Researcher: How does a small helical protein grip a surface where positive charges sit among exposed hydrophobic side chains? That is the problem posed by this site on a fibrinogen-binding protein from Mammaliicoccus.

The target sequence is: MQLSKKLLLAFTSLGLALTVSIGEADAKQAEQTQVKYNAYDYKKSLDEKVMAAKQAVNKLKRDKTIKSHRVAQRAVNRIHETAGKSYAAEKKKLQKEIDIVLKNNYLR

The starting minibinder, 64 residues long, is: SVEERLAEIHFLTKILNQLEDAIEAIESEIEEVGEENAPEAQELLREVRRAFNIVDSMYKEVLQ

Predicted starting complex, target first:
Amino acid sequence: MQLSKKLLLAFTSLGLALTVSIGEADAKQAEQTQVKYNAYDYKKSLDEKVMAAKQAVNKLKRDKTIKSHRVAQRAVNRIHETAGKSYAAEKKKLQKEIDIVLKNNYLR
Amino acid sequence: SVEERLAEIHFLTKILNQLEDAIEAIESEIEEVGEENAPEAQELLREVRRAFNIVDSMYKEVLQ
Repeated sequence: MQLSKKLLLAFTSLGLALTVSIGEADAKQAEQTQVKYNAYDYKKSLDEKVMAAKQAVNKLKRDKTIKSHRVAQRAVNRIHETAGKSYAAEKKKLQKEIDIVLKNNYLR
Repeated sequence: SVEERLAEIHFLTKILNQLEDAIEAIESEIEEVGEENAPEAQELLREVRRAFNIVDSMYKEVLQ
């Protein structure tokens, strides 16, 4: 809880420059990626993101390090849950596996 | 509590992901137009990296 207060103070000192740029960058990058792929390449990209997330979560479970958590959480966040029920189910499953590691461990 | 710690980790990770995405987008634009042609983008990149380092420090503290 005290880290949330430190974060708020840090963002207050930087807030105006950061908030607008972050939102615009995320939206533009996501749309450009979608437009570039044909249907085959799009499905391949979706499946590759799920595979990468599975591998990263397995590494987190093994290593229990801050770095492996960073990689796993970022990989799971990139899964396109709206692309289908199977992708949404896999993202939810992998997020639960991450959360279990965090609940049971402090990371190195 | 465990649930409060988990919520903080989720929040900090969300912010780090957005900052990394912004850094990647700005770096890509600078590479495309050339450093000499992107002074405002270079200034923005420095500010976003500074914010990333601040949040990254909080994130590491919560995980340890």

Modeller: All the structures and binding outcomes here come from computation, and none from measurement. The binder starts with two helices. The first runs past target Lys103, Leu102 and Asp99 to Arg70 and Arg74, while the second meets target Ile66, His69 and Leu107. Both also touch the target's hydrophobic N-terminal stretch. Each mutant is compared with the reference, meaning the best design so far.

Researcher: What does p.Glu61Arg do in the binder's second helix?

Modeller: It is predicted to be harmless, with no gain either. Glu61 forms a salt bridge with target Lys6, whereas arginine finds no lasting partner. The binder shifts, with Met58 leaving target Leu7, Leu19 moving from target Leu18 to Phe11, and Ala51 also reaching that ring. The new packing may offset the losses. The reference stays.

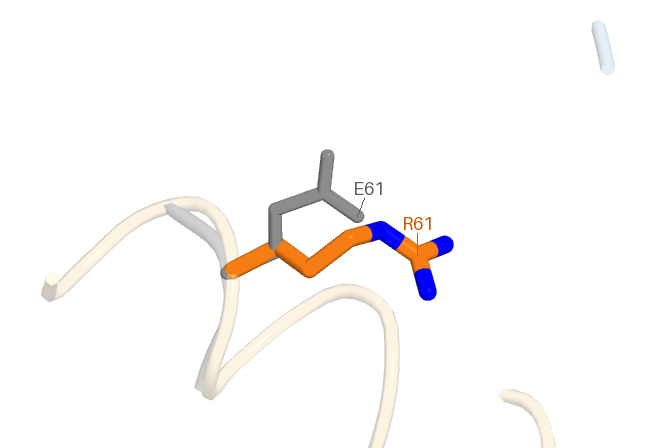
The p.Glu61Arg site with the old binder laid onto the new pose; close-ups show the old side chain in gray, the new in orange and any target residues in blue. In every panel, a dashed line is a polar contact in that particular model; a bond that most other predictions lack is treated as absent in the text.

Researcher: And p.Glu3Leu together with p.Glu4Asp, early in the first helix?

Modeller: The modelled interaction gets weaker. Glu3 pairs with target Lys103 and Glu4 grazes target Met1, but neither replacement keeps a steady contact. Binder Leu19 also loses target Leu18. With both changes made at once, neither can take the blame alone.

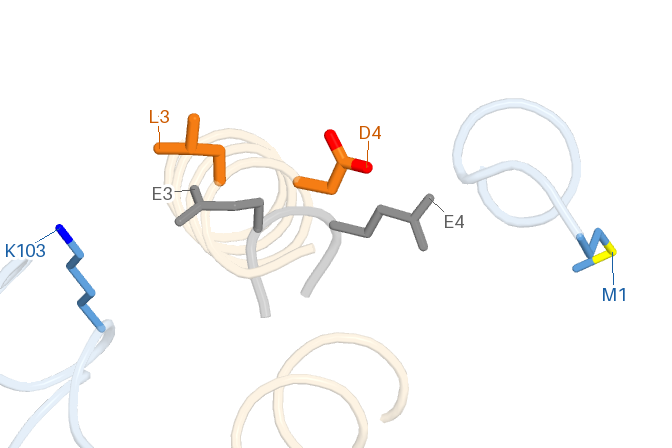
The changes p.Glu3Leu and p.Glu4Asp, with target Met1 and Lys103.

Researcher: What about p.Glu3Asp by itself?

Modeller: Predicted binding is about the same, and the change is not kept. Aspartate retains the charge on a shorter side chain, and the bridge to target Lys103 disappears. That bridge therefore seems dispensable, so its loss alone is a poor explanation for the previous mutant.

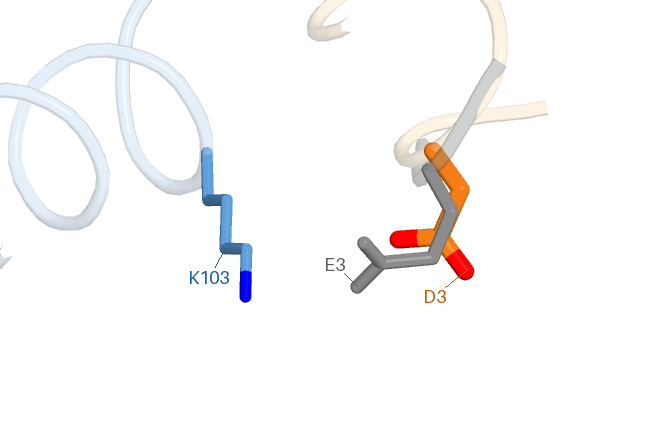
The change p.Glu3Asp beside target Lys103.

Researcher: How does the neighbouring p.Val2Asp fare?

Modeller: It is predicted to diminish binding. Val2 rests against target Lys103, which aspartate hardly reaches. An acid beside a lysine sounds attractive, but much of a lysine side chain is hydrocarbon, and nonpolar packing probably suits this spot better.

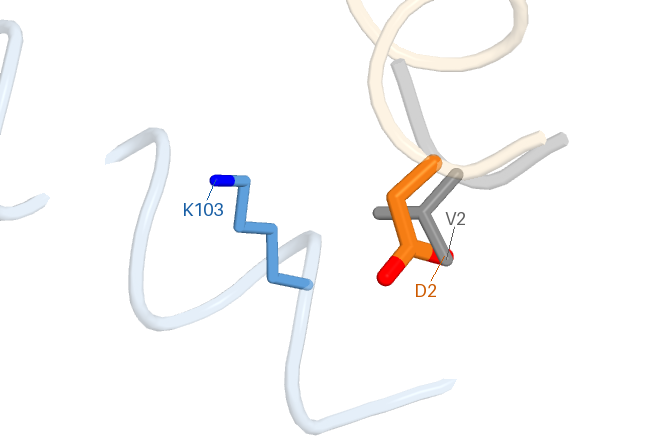
The change p.Val2Asp beside target Lys103.

Researcher: Further along the first helix, what comes of p.Glu8Leu?

Modeller: The modelled interaction holds roughly level. Glu8 lies against target Leu3, seemingly a good partner for another leucine. Yet the pose moves and Leu8 makes no persistent contact, so the added hydrophobic surface appears to go unused. Glu8 stays.

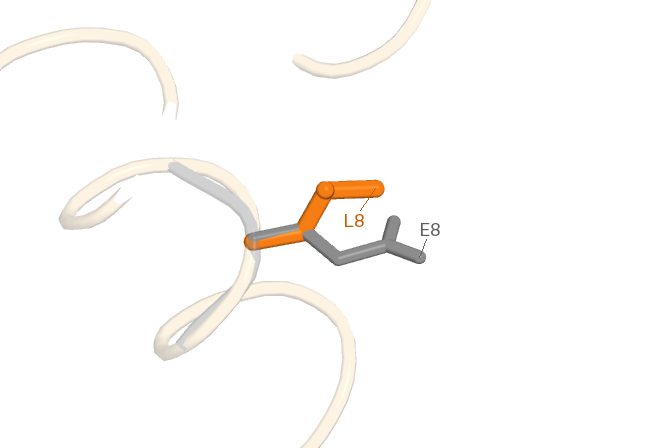
The p.Glu8Leu site, with the old binder superimposed on the new pose.

Researcher: And p.Ser57Arg in the second helix?

Modeller: This one is predicted to be neutral and is left behind. Neither serine nor arginine engages the target steadily. The binder repositions and its Leu19 comes off target Leu18, at no evident cost.

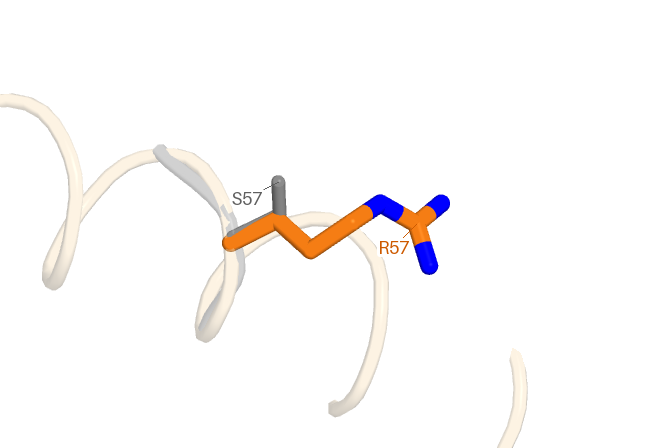
The p.Ser57Arg site, with the old binder overlaid on the new pose.

Researcher: What happens with p.Leu63Gly, at the end of that helix?

Modeller: It is predicted to be very harmful. Leu63 nestles against target Ile66 and Leu107, and its backbone hydrogen-bonds to that of Leu107. The glycine mutant cannot be placed reliably on the target. Glycine removes the packing side chain and loosens helices, which could plausibly undermine the backbone bond as well.

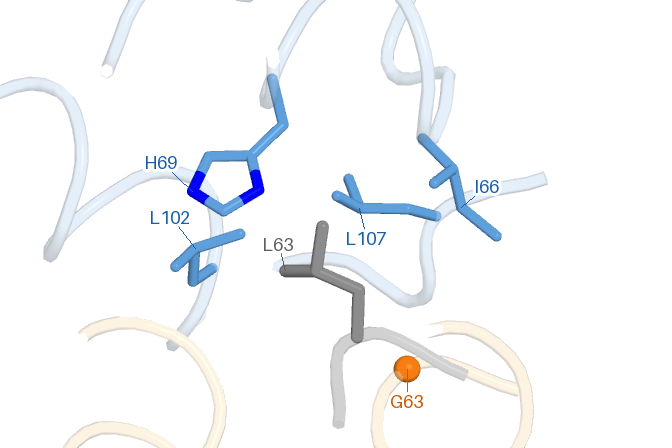
The change p.Leu63Gly among target Ile66, His69, Leu102 and Leu107.

Researcher: Take one change in each helix, p.Glu20Asp with p.Tyr59Phe.

Modeller: The modelled interaction gets much weaker. Glu20 forms salt bridges with target Arg70 and Arg74. Tyr59 lies against target Ile66, His69 and Arg70, hydrogen-bonding to His69 and the Arg70 backbone. The mutant shortens the acid and removes the ring's hydroxyl, and its pose is too uncertain to show new contacts. Either change, or the combination, could be responsible.

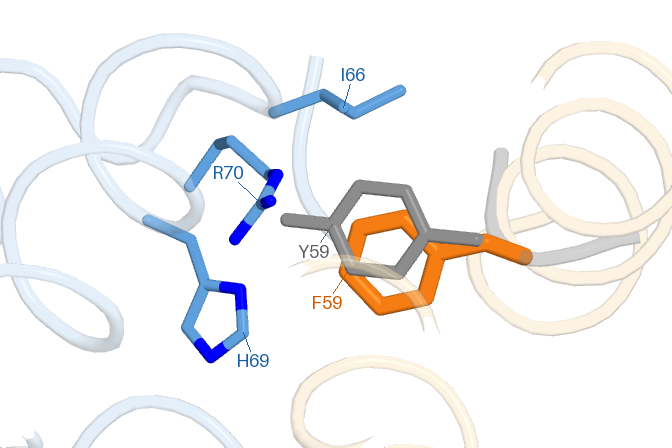
The change p.Tyr59Phe, laid onto the earlier pose, with target Ile66, His69 and Arg70.

Researcher: What does p.Ile54Val do in the second helix?

Modeller: It makes little difference to predicted binding. Ile54 only brushes target Ala10 and Leu14, so there is probably little to lose when the smaller valine falls out of contact. Binder Leu19 again lets go of target Leu18. The reference is unchanged.

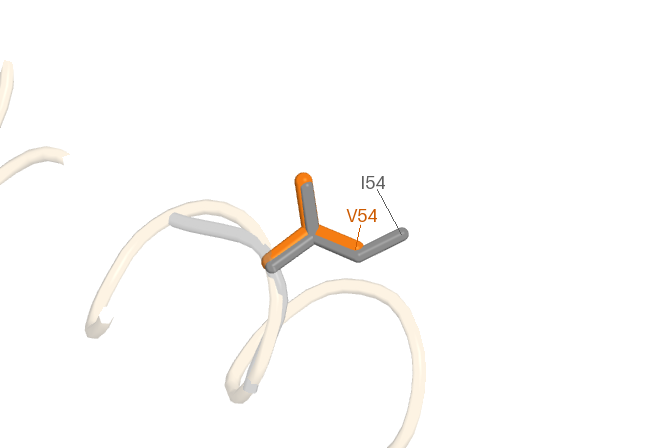
The p.Ile54Val site, with the old binder laid onto the new pose.

Researcher: And the opposite swap further along, p.Val62Ile?

Modeller: That is predicted to be harmless too, and is not adopted. Neither residue has a stable target contact, so the extra carbon seems to have nothing to fill. Binder Asn17 loses a hydrogen bond to target Arg74 without a noticeable penalty.

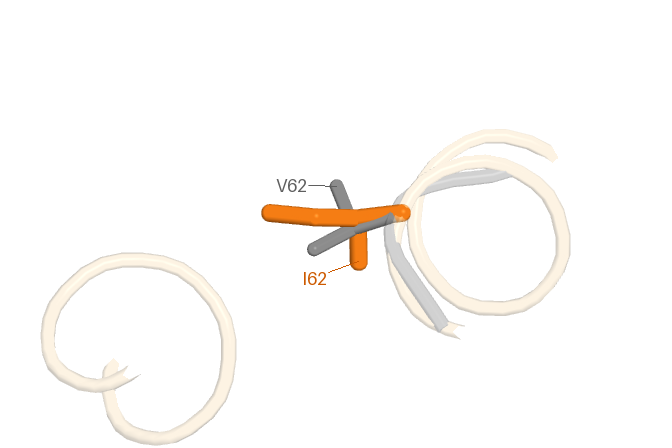
The p.Val62Ile site, with the old binder superimposed on the new pose.

Researcher: How about p.Leu16Lys, midway along the first helix?

Modeller: It is predicted to be harmful. Leu16 leans on target Arg70, and lysine puts a positive charge beside that arginine. In the shifted pose, binder Lys60 also approaches Arg70, binder Glu20 loses its bridge to it, and binder Leu19 leaves target Leu18. Charge repulsion is the likely cause.

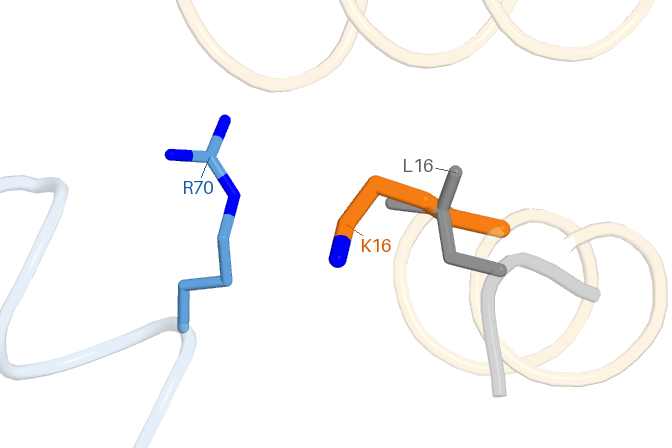
The change p.Leu16Lys beside target Arg70.

Researcher: What follows from p.Phe11Pro in the same helix?

Modeller: The modelled interaction gets weaker. Phe11 sits against target Leu7, while the proline mutant has no dependable placement. Proline lacks the backbone amide hydrogen that a helix uses, so distortion may matter here, although its effect cannot be separated from the loss of the ring.

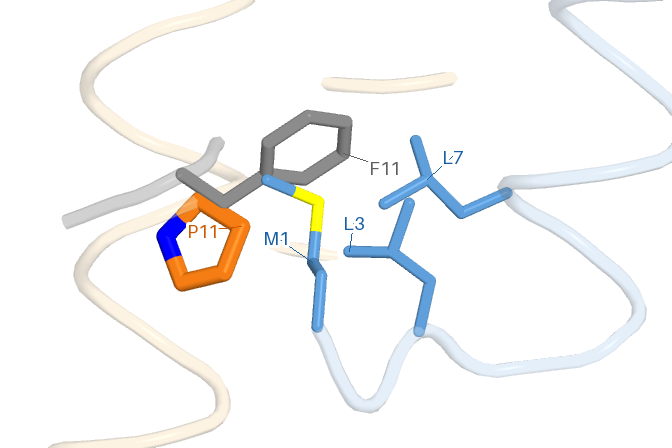
The change p.Phe11Pro with target Met1, Leu3 and Leu7.

Researcher: And p.Arg5Gln combined with p.Leu16Pro, both in that helix?

Modeller: Together they are predicted to diminish binding sharply. Arg5 hydrogen-bonds to the backbone of target Leu102 and Asn105 and rests on Tyr106, while Leu16 meets target Arg70. No trustworthy pose emerges for the mutant. Glutamine may fall short of arginine's partners and proline may bend the helix, but their shares of the damage are unknown.

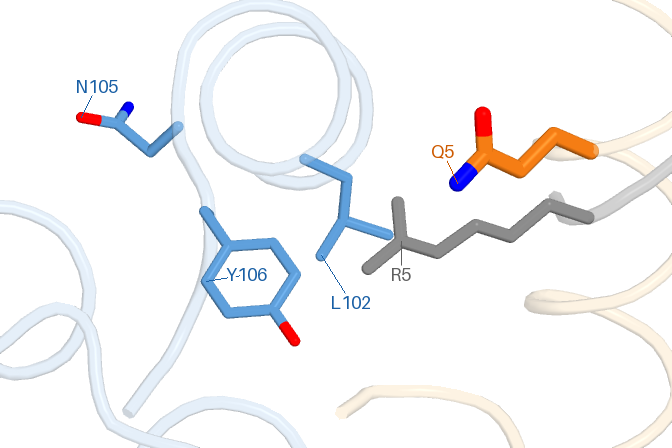
The change p.Arg5Gln with target Leu102, Asn105 and Tyr106.

Researcher: Back at the end of the second helix, what does p.Leu63Val do?

Modeller: It is predicted to boost binding, and this mutant becomes the reference. Like leucine, valine touches target Ile66 and Leu107 and keeps the backbone bond to Leu107. The pose adjusts, separating binder Leu19 from target Leu18 and binder Glu24 from target Arg74. These contacts do not explain the gain. Alongside the glycine result, they suggest that the position needs a hydrophobic side chain, though it can be compact.

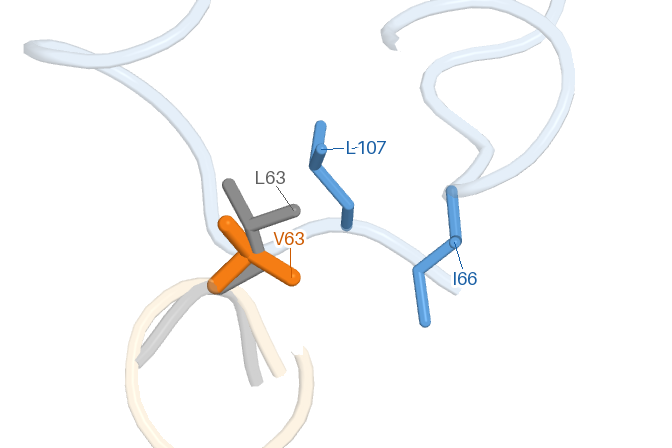
The change p.Leu63Val with target Ile66 and Leu107, the old binder laid onto the new pose.

Researcher: With Val63 in place, what about p.Glu20Asp alone?

Modeller: The modelled interaction is essentially unchanged, so Glu20 stays. In this reference glutamate packs and pairs with target Arg74, whereas aspartate pairs with target Arg70, perhaps an even trade. That casts some suspicion on p.Tyr59Phe or the combination in the earlier double mutant, but the background now differs.

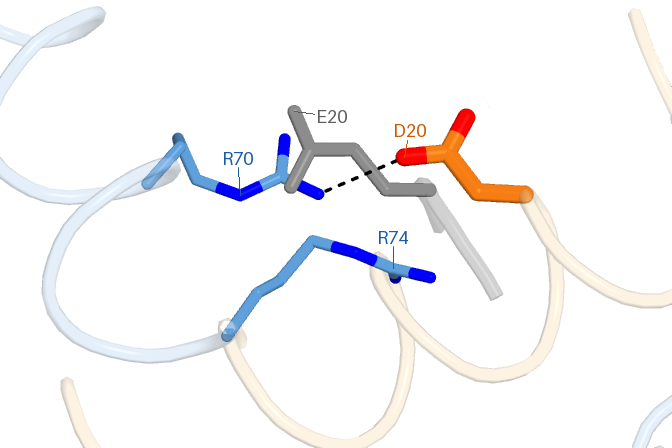
The change p.Glu20Asp with target Arg70 and Arg74.

Researcher: What of p.Lys14Asn in the first helix plus p.Phe52Tyr in the second?

Modeller: The pair is predicted to be helpful, and both join Val63 in the reference. Binder position 14 has no steady contact before or after. Phe52 skims target Arg70, and Tyr52 has no lasting partner in the shifted pose. Removing a positive charge might suit this basic target, but the contacts offer no explanation and neither change can be credited separately.

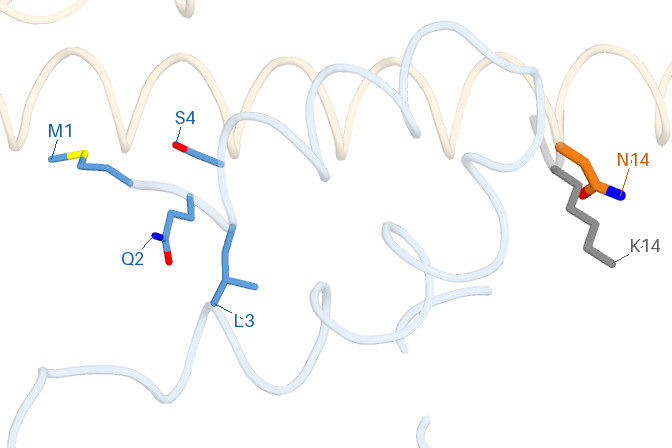
The change p.Lys14Asn with target Met1, Gln2, Leu3 and Ser4.

Researcher: How does p.Asn17Leu fare in the first helix?

Modeller: The modelled interaction gets stronger, and Leu17 is carried forward. Asn17 hydrogen-bonds to target Arg70. Leucine gives that up and lies against target Gln73 and Arg74, retaining a backbone hydrogen bond with Arg74. As the binder resettles, its Thr13 meets target His69 and Gln73, and its Tyr52 hydrogen-bonds to target Arg70, although its Glu20 stops packing against Arg74. Leucine probably benefits from the carbon stems of these polar side chains, and the rearrangement may contribute too.

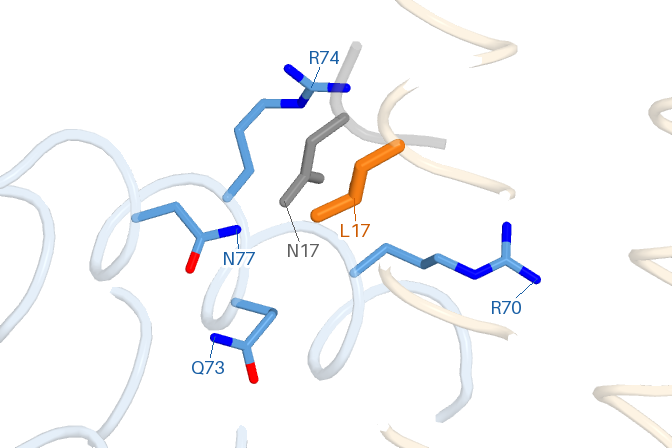
The change p.Asn17Leu among target Arg70, Gln73, Arg74 and Asn77.

Researcher: And p.Tyr59Gly in the second helix?

Modeller: It is predicted to be harmless, though no improvement, so Tyr59 remains. Tyrosine covers target Ile66, His69 and Arg70 and hydrogen-bonds to His69, while glycine only grazes Arg70. The pose shifts, and binder Glu20 and Tyr52 lose their bonds to Arg70 as binder Asp56 gains a backbone hydrogen bond with it. The contacts do not readily explain why so much loss is tolerated, but the ring appears dispensable in this background.

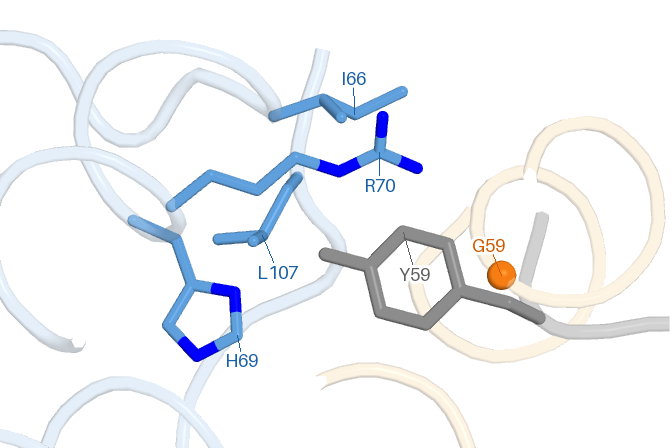
The change p.Tyr59Gly with target Ile66, His69, Arg70 and Leu107.

Researcher: Which design comes out best overall?

Modeller: The one carrying p.Lys14Asn, p.Asn17Leu, p.Phe52Tyr and p.Leu63Val, which is predicted to bind far better than the starting design.

Its sequence is: SVEERLAEIHFLTNILLQLEDAIEAIESEIEEVGEENAPEAQELLREVRRAYNIVDSMYKEVVQ

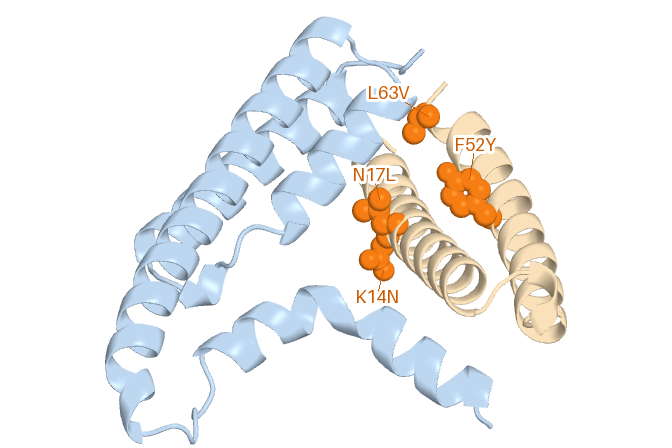
The whole final complex, with the target in pale blue, the binder in pale orange and side chains that differ from the start as orange spheres.

Researcher: So what does this target want from a binder?

Modeller: The predictions favor hydrophobic packing, even against charged residues, with polar partners close by. Around target Leu102 and Lys103, the packing comes from binder Val2, Leu6 and Ile9. Binder Arg5 bonds to the target backbone there, and His10 to target Asp99. Of these, only Val2 is probed by a single change.

Around target Arg70, Gln73 and Arg74, they favor leucine over asparagine at binder position 17, with Thr13 packing nearby. Binder Glu20, Asp21 and Asp56 supply negative charge to the arginines, and Tyr52 adds a hydrogen bond. At target Ile66 and Leu107, they favor a compact hydrophobic residue at binder position 63 with its backbone bond intact. The salt bridges from binder positions 3 and 61 look optional, as does the Tyr59 ring in the final background.

The predictions argue against aspartate at binder position 2, a positive charge at 16 beside target Arg70, glycine at 63 and, with less certainty about the cause, proline within the first helix.